Tuning a minibinder against a DUF6398 domain-containing protein

A site built largely from loops poses a mixed chemical problem. A binder has to cover nonpolar proline, valine and leucine side chains while accommodating the backbone groups, asparagines and arginines beside them, which would otherwise bond to water. Here such a site belonged to a DUF6398 domain-containing protein from Planctomycetota, and its partner was a helical minibinder of 74 residues. All structures and binding outcomes described here were computed, and none was measured.

Target sequence: MNATTPEFETDCRLHLDRFFAAHPDATMEKRAHKALRLLRASEKPIKGKAEGWAAGIVYAVGTYDRPPVGVPNVLNSEFEKLMGVSMGTARNRAAAVREFMTL

Starting binder: GPRKPTGEERKTLEYLVENMRDFLRAPADEFTPEEVAAMAELALKLYREFGDERMRELYFQLLEKLVRVARVHA

In the starting model, the binder's first helix lay along the target stretch from V69 to N76, the following loop reached target R91, and the second helix covered target P67, P68 and V69. Each variant made a swap in the reference, meaning the best design up to that point, and was compared with it. Residues belong to the binder unless marked as the target's.

1. Variant D22A was predicted to be a severely compromised binder. In the first helix, D22 had rested against target N76, hydrogen-bonded to it and formed a salt bridge with target R91. Alanine can make neither polar interaction, which may explain the loss, although the variant could not be placed reliably on the target. The starting design remained the reference.

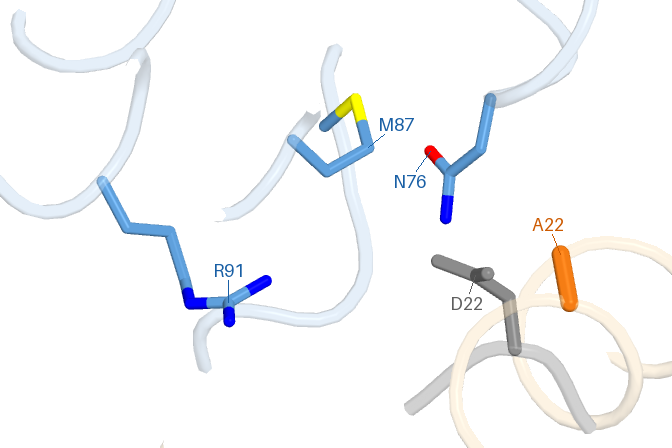
The D22A swap, with the old side chain in gray, the new one in orange, and target N76, M87 and R91 in blue. Here and below, any dashes link polar atoms that lie close in one sampled model; the discussion ignores those that don't recur across predictions.

2. With Y59F, the modelled association with the target seemed to improve. Position 59 lay in the third helix, where neither ring made lasting contact with the target. Elsewhere, Y15 gained contact with target V69 and hydrogen bonds to the backbone of target G70 and V71. Removing the hydroxyl may have acted indirectly, by altering how the binder's helices settled together. This variant became the reference.

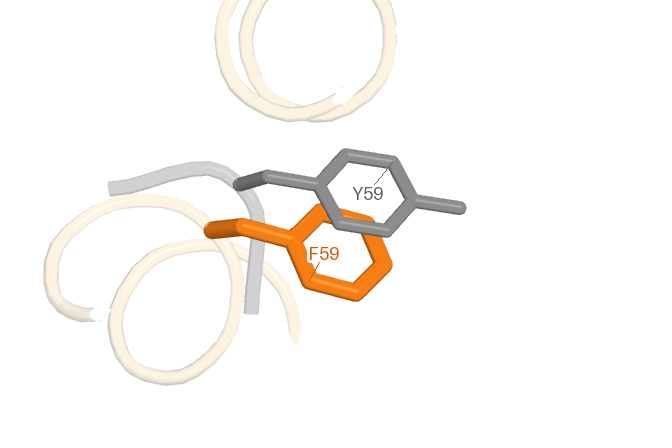
The Y59F swap, with no target residue near enough to be drawn.

3. The prediction for D22Q was greatly impaired binding. Glutamine gave up the aspartate's contacts with target N76 and hydrogen-bonded instead to target S77, including its backbone. Y15 also lost its hold on target V69 and G70, and N19 its bond to the backbone of target V74. The longer, neutral side chain apparently disturbed the seating of the first helix, and D22 was kept.

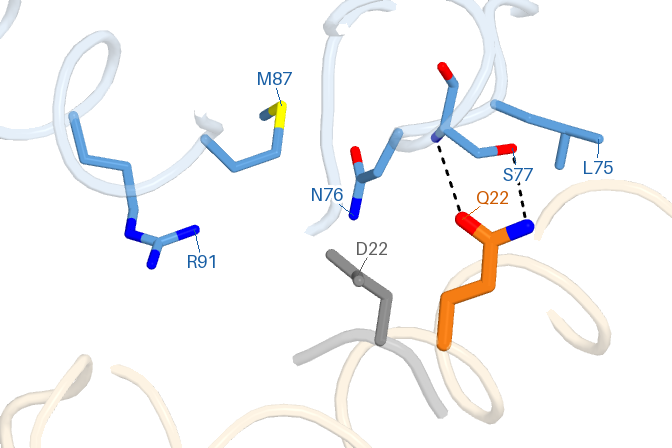
The D22Q swap beside target L75, N76, S77, M87 and R91.

4. Once E35F was made, the binder was expected to grip the target far more loosely than the reference did. E35, in the second helix, had leaned against target P68. Aromatic rings often pair well with proline, but this variant had no dependable bound arrangement. The ring may have been too bulky for the position, and the swap was dropped.

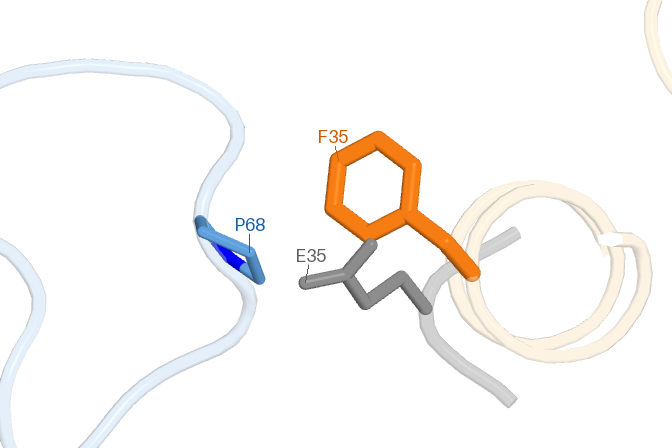
The E35F swap beside target P68.

5. Variant E35V behaved in the model as a compromised binder. Valine only grazed target P68, where glutamate had made fuller contact. It also branches close to the backbone, a shape that helices accommodate poorly, so the reduced contact need not have been the cause. The reference kept E35.

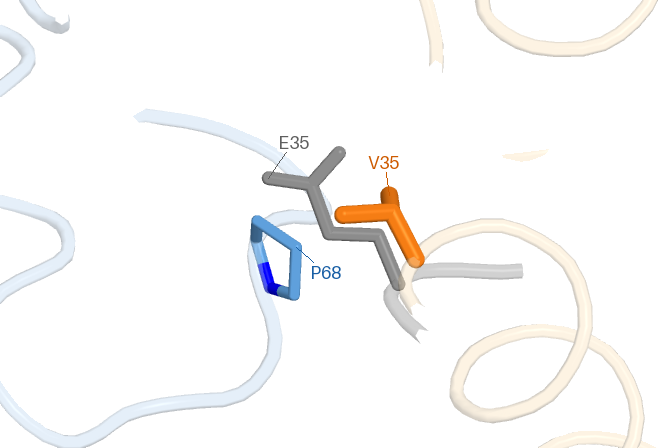
The E35V swap next to target P68.

6. With D22S, the computed association seemed to deteriorate sharply. Serine preserved both the hydrogen bond and the close contact with target N76, and the only contact lost was between Y15 and target V69. That hardly accounts for so large a drop. Since alanine, glutamine and serine all removed a negative charge near target R91, the charge may have mattered, even though this reference showed no steady salt bridge from D22. The aspartate stayed.

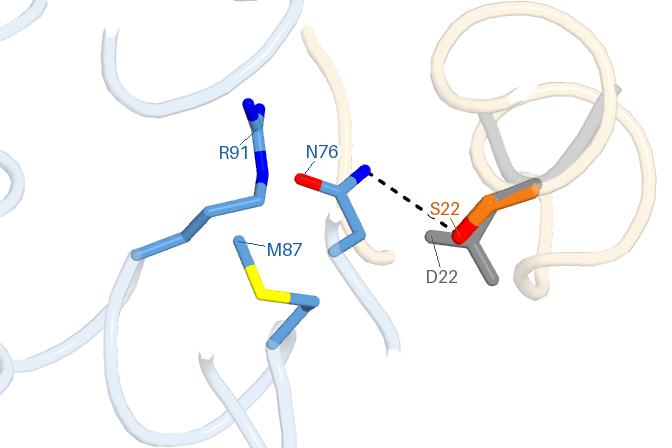
The D22S swap with target N76, M87 and R91.

7. Model output for M39F indicated severely impaired binding. From the second helix, M39 had fitted against target P68 and V69, whereas the variant settled into no trustworthy complex. Methionine can bend around an uneven loop, and a rigid ring probably could not follow the same contour. The reference was unchanged.

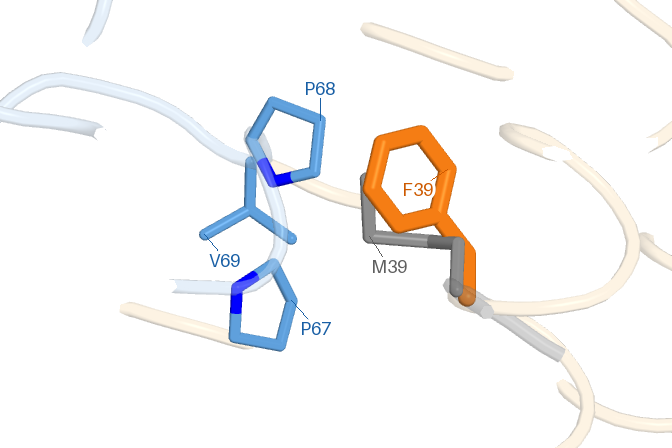
The M39F swap with target P67, P68 and V69.

8. Once N19F was made, the predicted grip was much looser than that of the reference. N19, in the first helix, had nestled among target V69, L75 and N76, hydrogen-bonding to the backbone of target V74 and N76 and to the latter's side chain. Phenylalanine adds bulk and has no groups to replace those bonds, a likely reason why its placement was uncertain. N19 was retained.

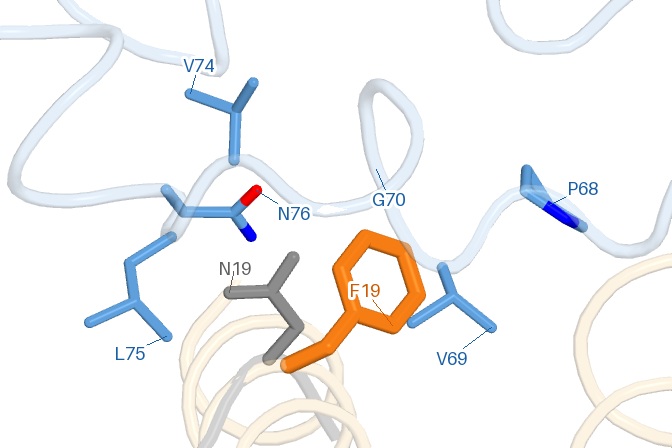
The N19F variant laid onto the earlier design's pose, with target P68, V69, G70, V74, L75 and N76.

9. Variant Y15I emerged from the calculation as an improved binder. This first-helix tyrosine had touched target V69, P72, N73 and V74 and bonded to the backbone of target G70 and V71. Isoleucine lay against target N73, V74 and L75, while nearby T12 gained a hydrogen bond to target N73. A compact nonpolar side chain may have let the helix sit better on this part of the loop, outweighing the lost bonds. The new reference carried Y59F and Y15I.

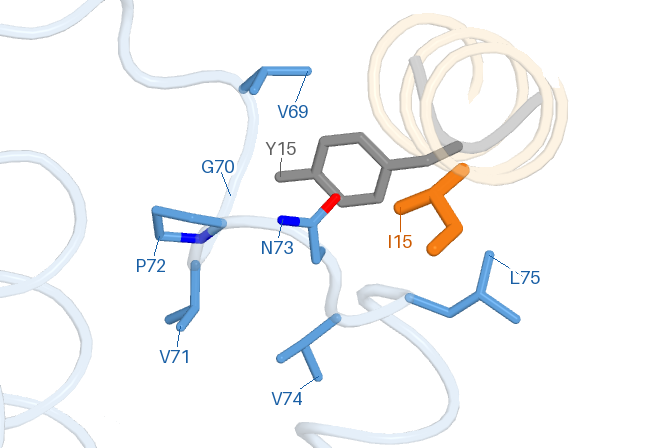
The Y15I swap along the target stretch from V69 to L75.

10. With T12E, the predicted association seemed to hold. Threonine's hydrogen bond to target N73 gave way to a glancing contact from glutamate. This suggests that the bond, at the edge of the interface, contributed little or was easily compensated. With no clear gain, the swap was not carried forward.

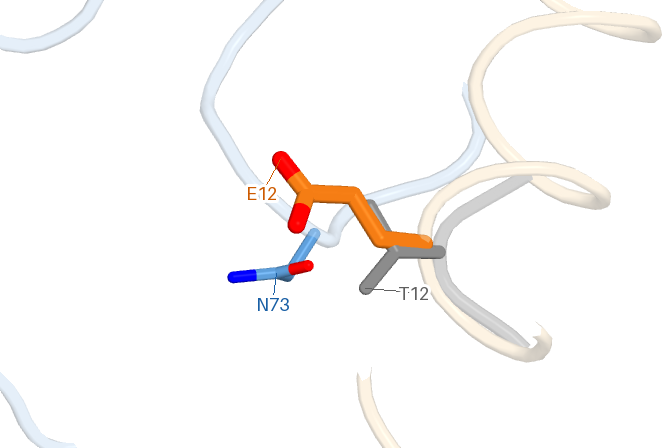
The T12E swap beside target N73.

11. For E35Q, the model reported essentially unaltered binding. Glutamine has nearly the shape of glutamate without the charge, and it met target P68 as glutamate had. A negative charge therefore appeared unnecessary at this position. The reference stayed as it was.

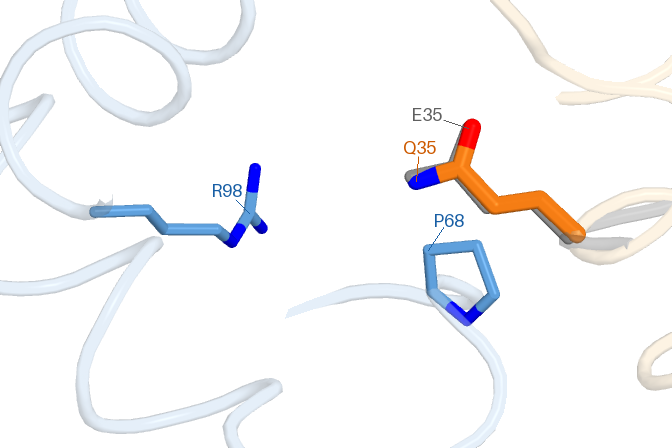
The E35Q swap with target P68 and R98.

12. Once E35A was made, the binder was predicted to grip about as tightly as the reference, which was retained. Alanine only brushed target P68, much as valine had, so full contact there seemed dispensable. Alanine suits a helix well, which points to shape or helix preference as the trouble with valine and phenylalanine. Those swaps preceded Y15I, however, so the comparison was imperfect.

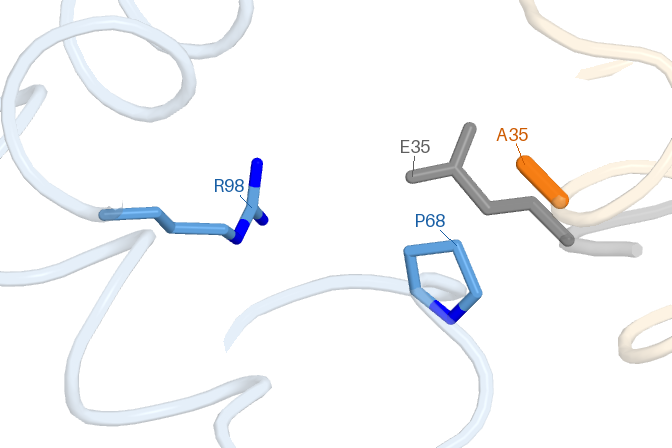
The E35A swap with target P68 and R98.

13. Variant L16F was modelled as a binder roughly equivalent to the reference. The ring took over leucine's contact from the first helix to target V69. N19 gained a hydrogen bond to the backbone of that valine, while T12 lost its bond to target N73. There seemed to be room for a larger nonpolar group but no net reward, and L16 stayed.

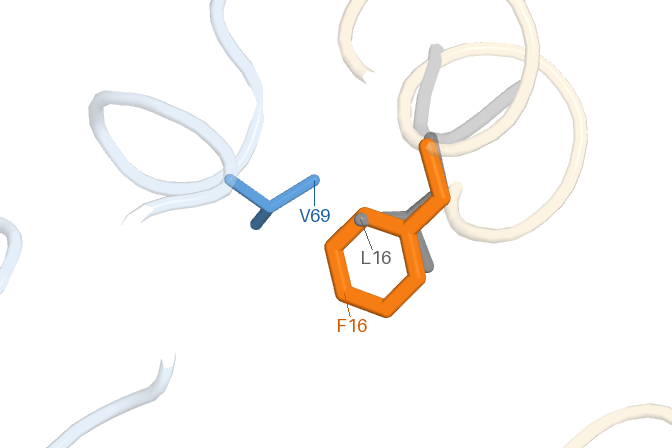
The L16F swap beside target V69.

14. With N19K, the modelled association seemed to deteriorate severely, and no reliable complex emerged. Asparagine's short amide can both donate and accept hydrogen bonds, which suited its place against target V74 and N76. Lysine is longer, charged and only a donor. Together with N19F, this suggested that the position needed the amide's particular size and bonding pattern. The swap was discarded.

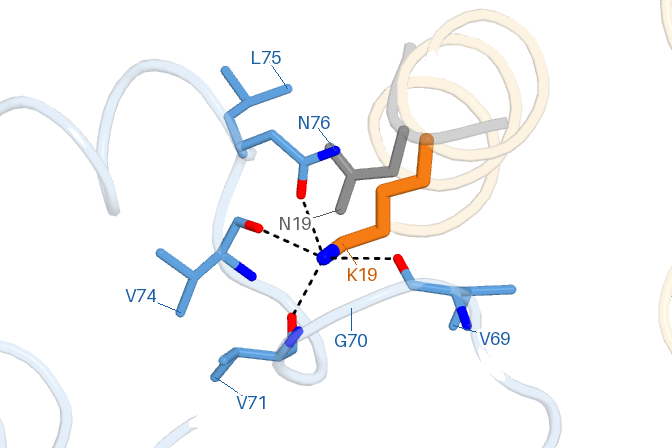
The N19K swap with target V69, G70, V71, V74, L75 and N76.

15. Model output for M39F, now made in the reference carrying Y15I, again showed greatly impaired binding. This time the ring kept methionine's contacts with target P68 and V69, while M20 reached target V69 and F23 reached target V69 and G70. However, E35 came away from target P68 and A38 from target P67. The ring may have levered the second helix off the prolines, at a cost the added contacts did not repay. M39 was kept.

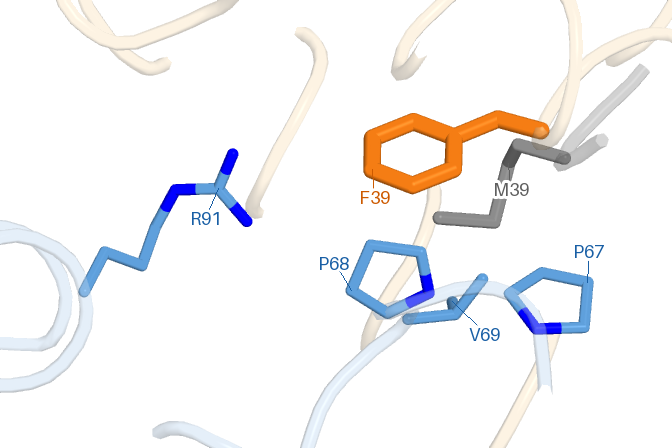
The M39F swap with target P67, P68, V69 and R91.

16. Once F23N was made, the binder was expected to grip the target more tightly than the reference did. F23, in the first helix, had only skimmed target P68. Asparagine hydrogen-bonded to the backbone of target V69 and to target N76 and R91. M20 also gained contact with target V69, although N19 lost its bond to the side chain of target N76. The small amide probably satisfied polar groups that the ring could not, and F23N joined the reference.

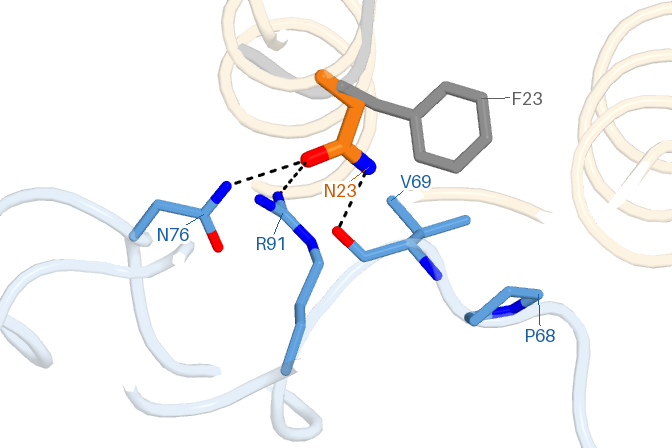
The F23N swap with target P68, V69, N76 and R91.

17. Variant I15V behaved in the prediction much like the reference. Valine kept isoleucine's contacts with target N73 and L75 and also met target V74, while N19 regained its bond to the side chain of target N76. Either branched nonpolar residue apparently covered this patch adequately, and I15 remained.

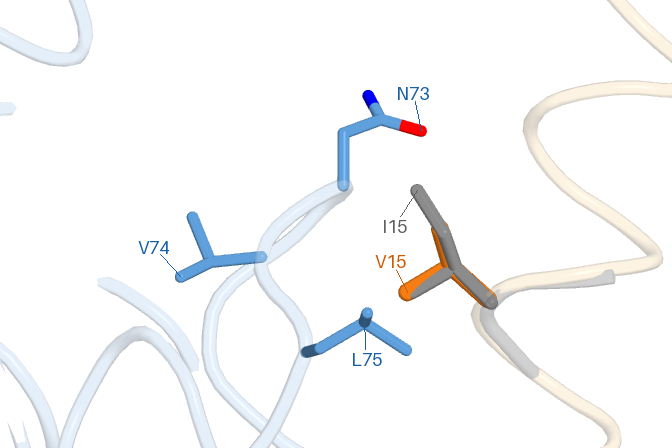
The I15V swap with target N73, V74 and L75.

18. With L42F, the computed association seemed to hold. In the second helix, leucine had rested on target P67, and the ring extended to target V69 as well. N19 recovered its bond to the side chain of target N76 and E30 touched target G88, but A38 lost contact with target P67. The gains and the loss may have balanced, and the swap was not adopted.

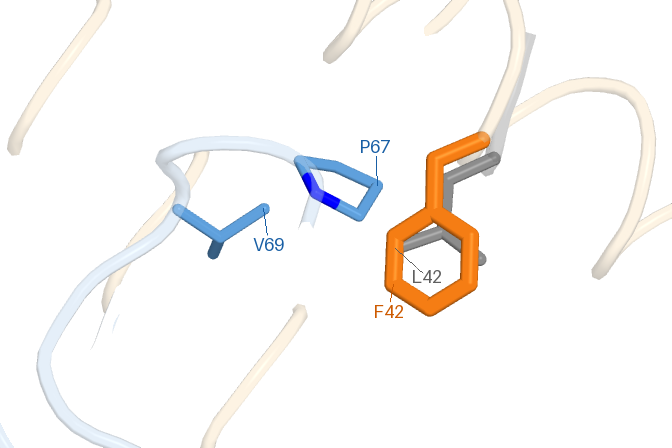
The L42F swap with target P67 and V69.

The best design overall combined Y15I, F23N and Y59F. It was predicted to bind far better than the starting design, and its interface was modelled with confidence.

Final binder: GPRKPTGEERKTLEILVENMRDNLRAPADEFTPEEVAAMAELALKLYREFGDERMRELFFQLLEKLVRVARVHA

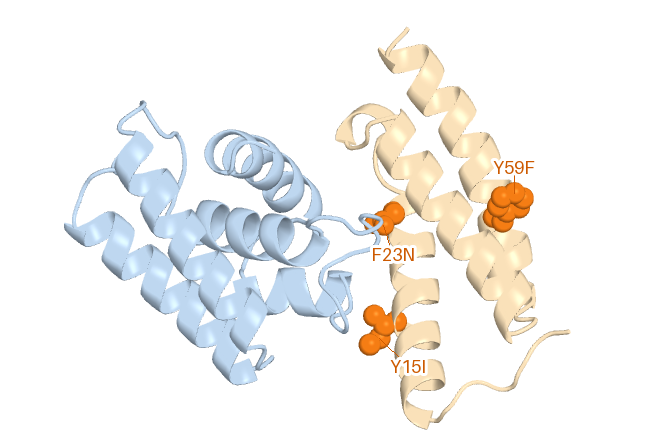
The whole final complex, with the target in pale blue, the binder in pale orange and the side chains changed by Y15I, F23N and Y59F as orange spheres.

Against this target, the predictions favored a cluster of short polar side chains on the first helix. N19 bonded to the backbone of target V74 and N76, D22 engaged target N76, and N23 linked the backbone of target V69 with target N76 and R91. Every replacement tried at 19 or 22 brought a large predicted loss, even serine at 22, which kept the local hydrogen bond. E30 and F31 also met target R91, but their importance went untested.

Around that cluster, the predictions favored nonpolar side chains of suitable shape: isoleucine or valine at 15 against target N73 and L75, and flexible methionine at 39 against target P68 and V69. Leucine and phenylalanine served about equally at 16 and 42, while phenylalanine was preferred to tyrosine at 59, away from the interface. Position 12 accepted threonine or glutamate, and position 35 accepted glutamate, glutamine or alanine. The modelled results argued against aromatic rings at 15, 19, 23, 35 and 39, against lysine at 19 or valine at 35, and against giving up the aspartate at 22.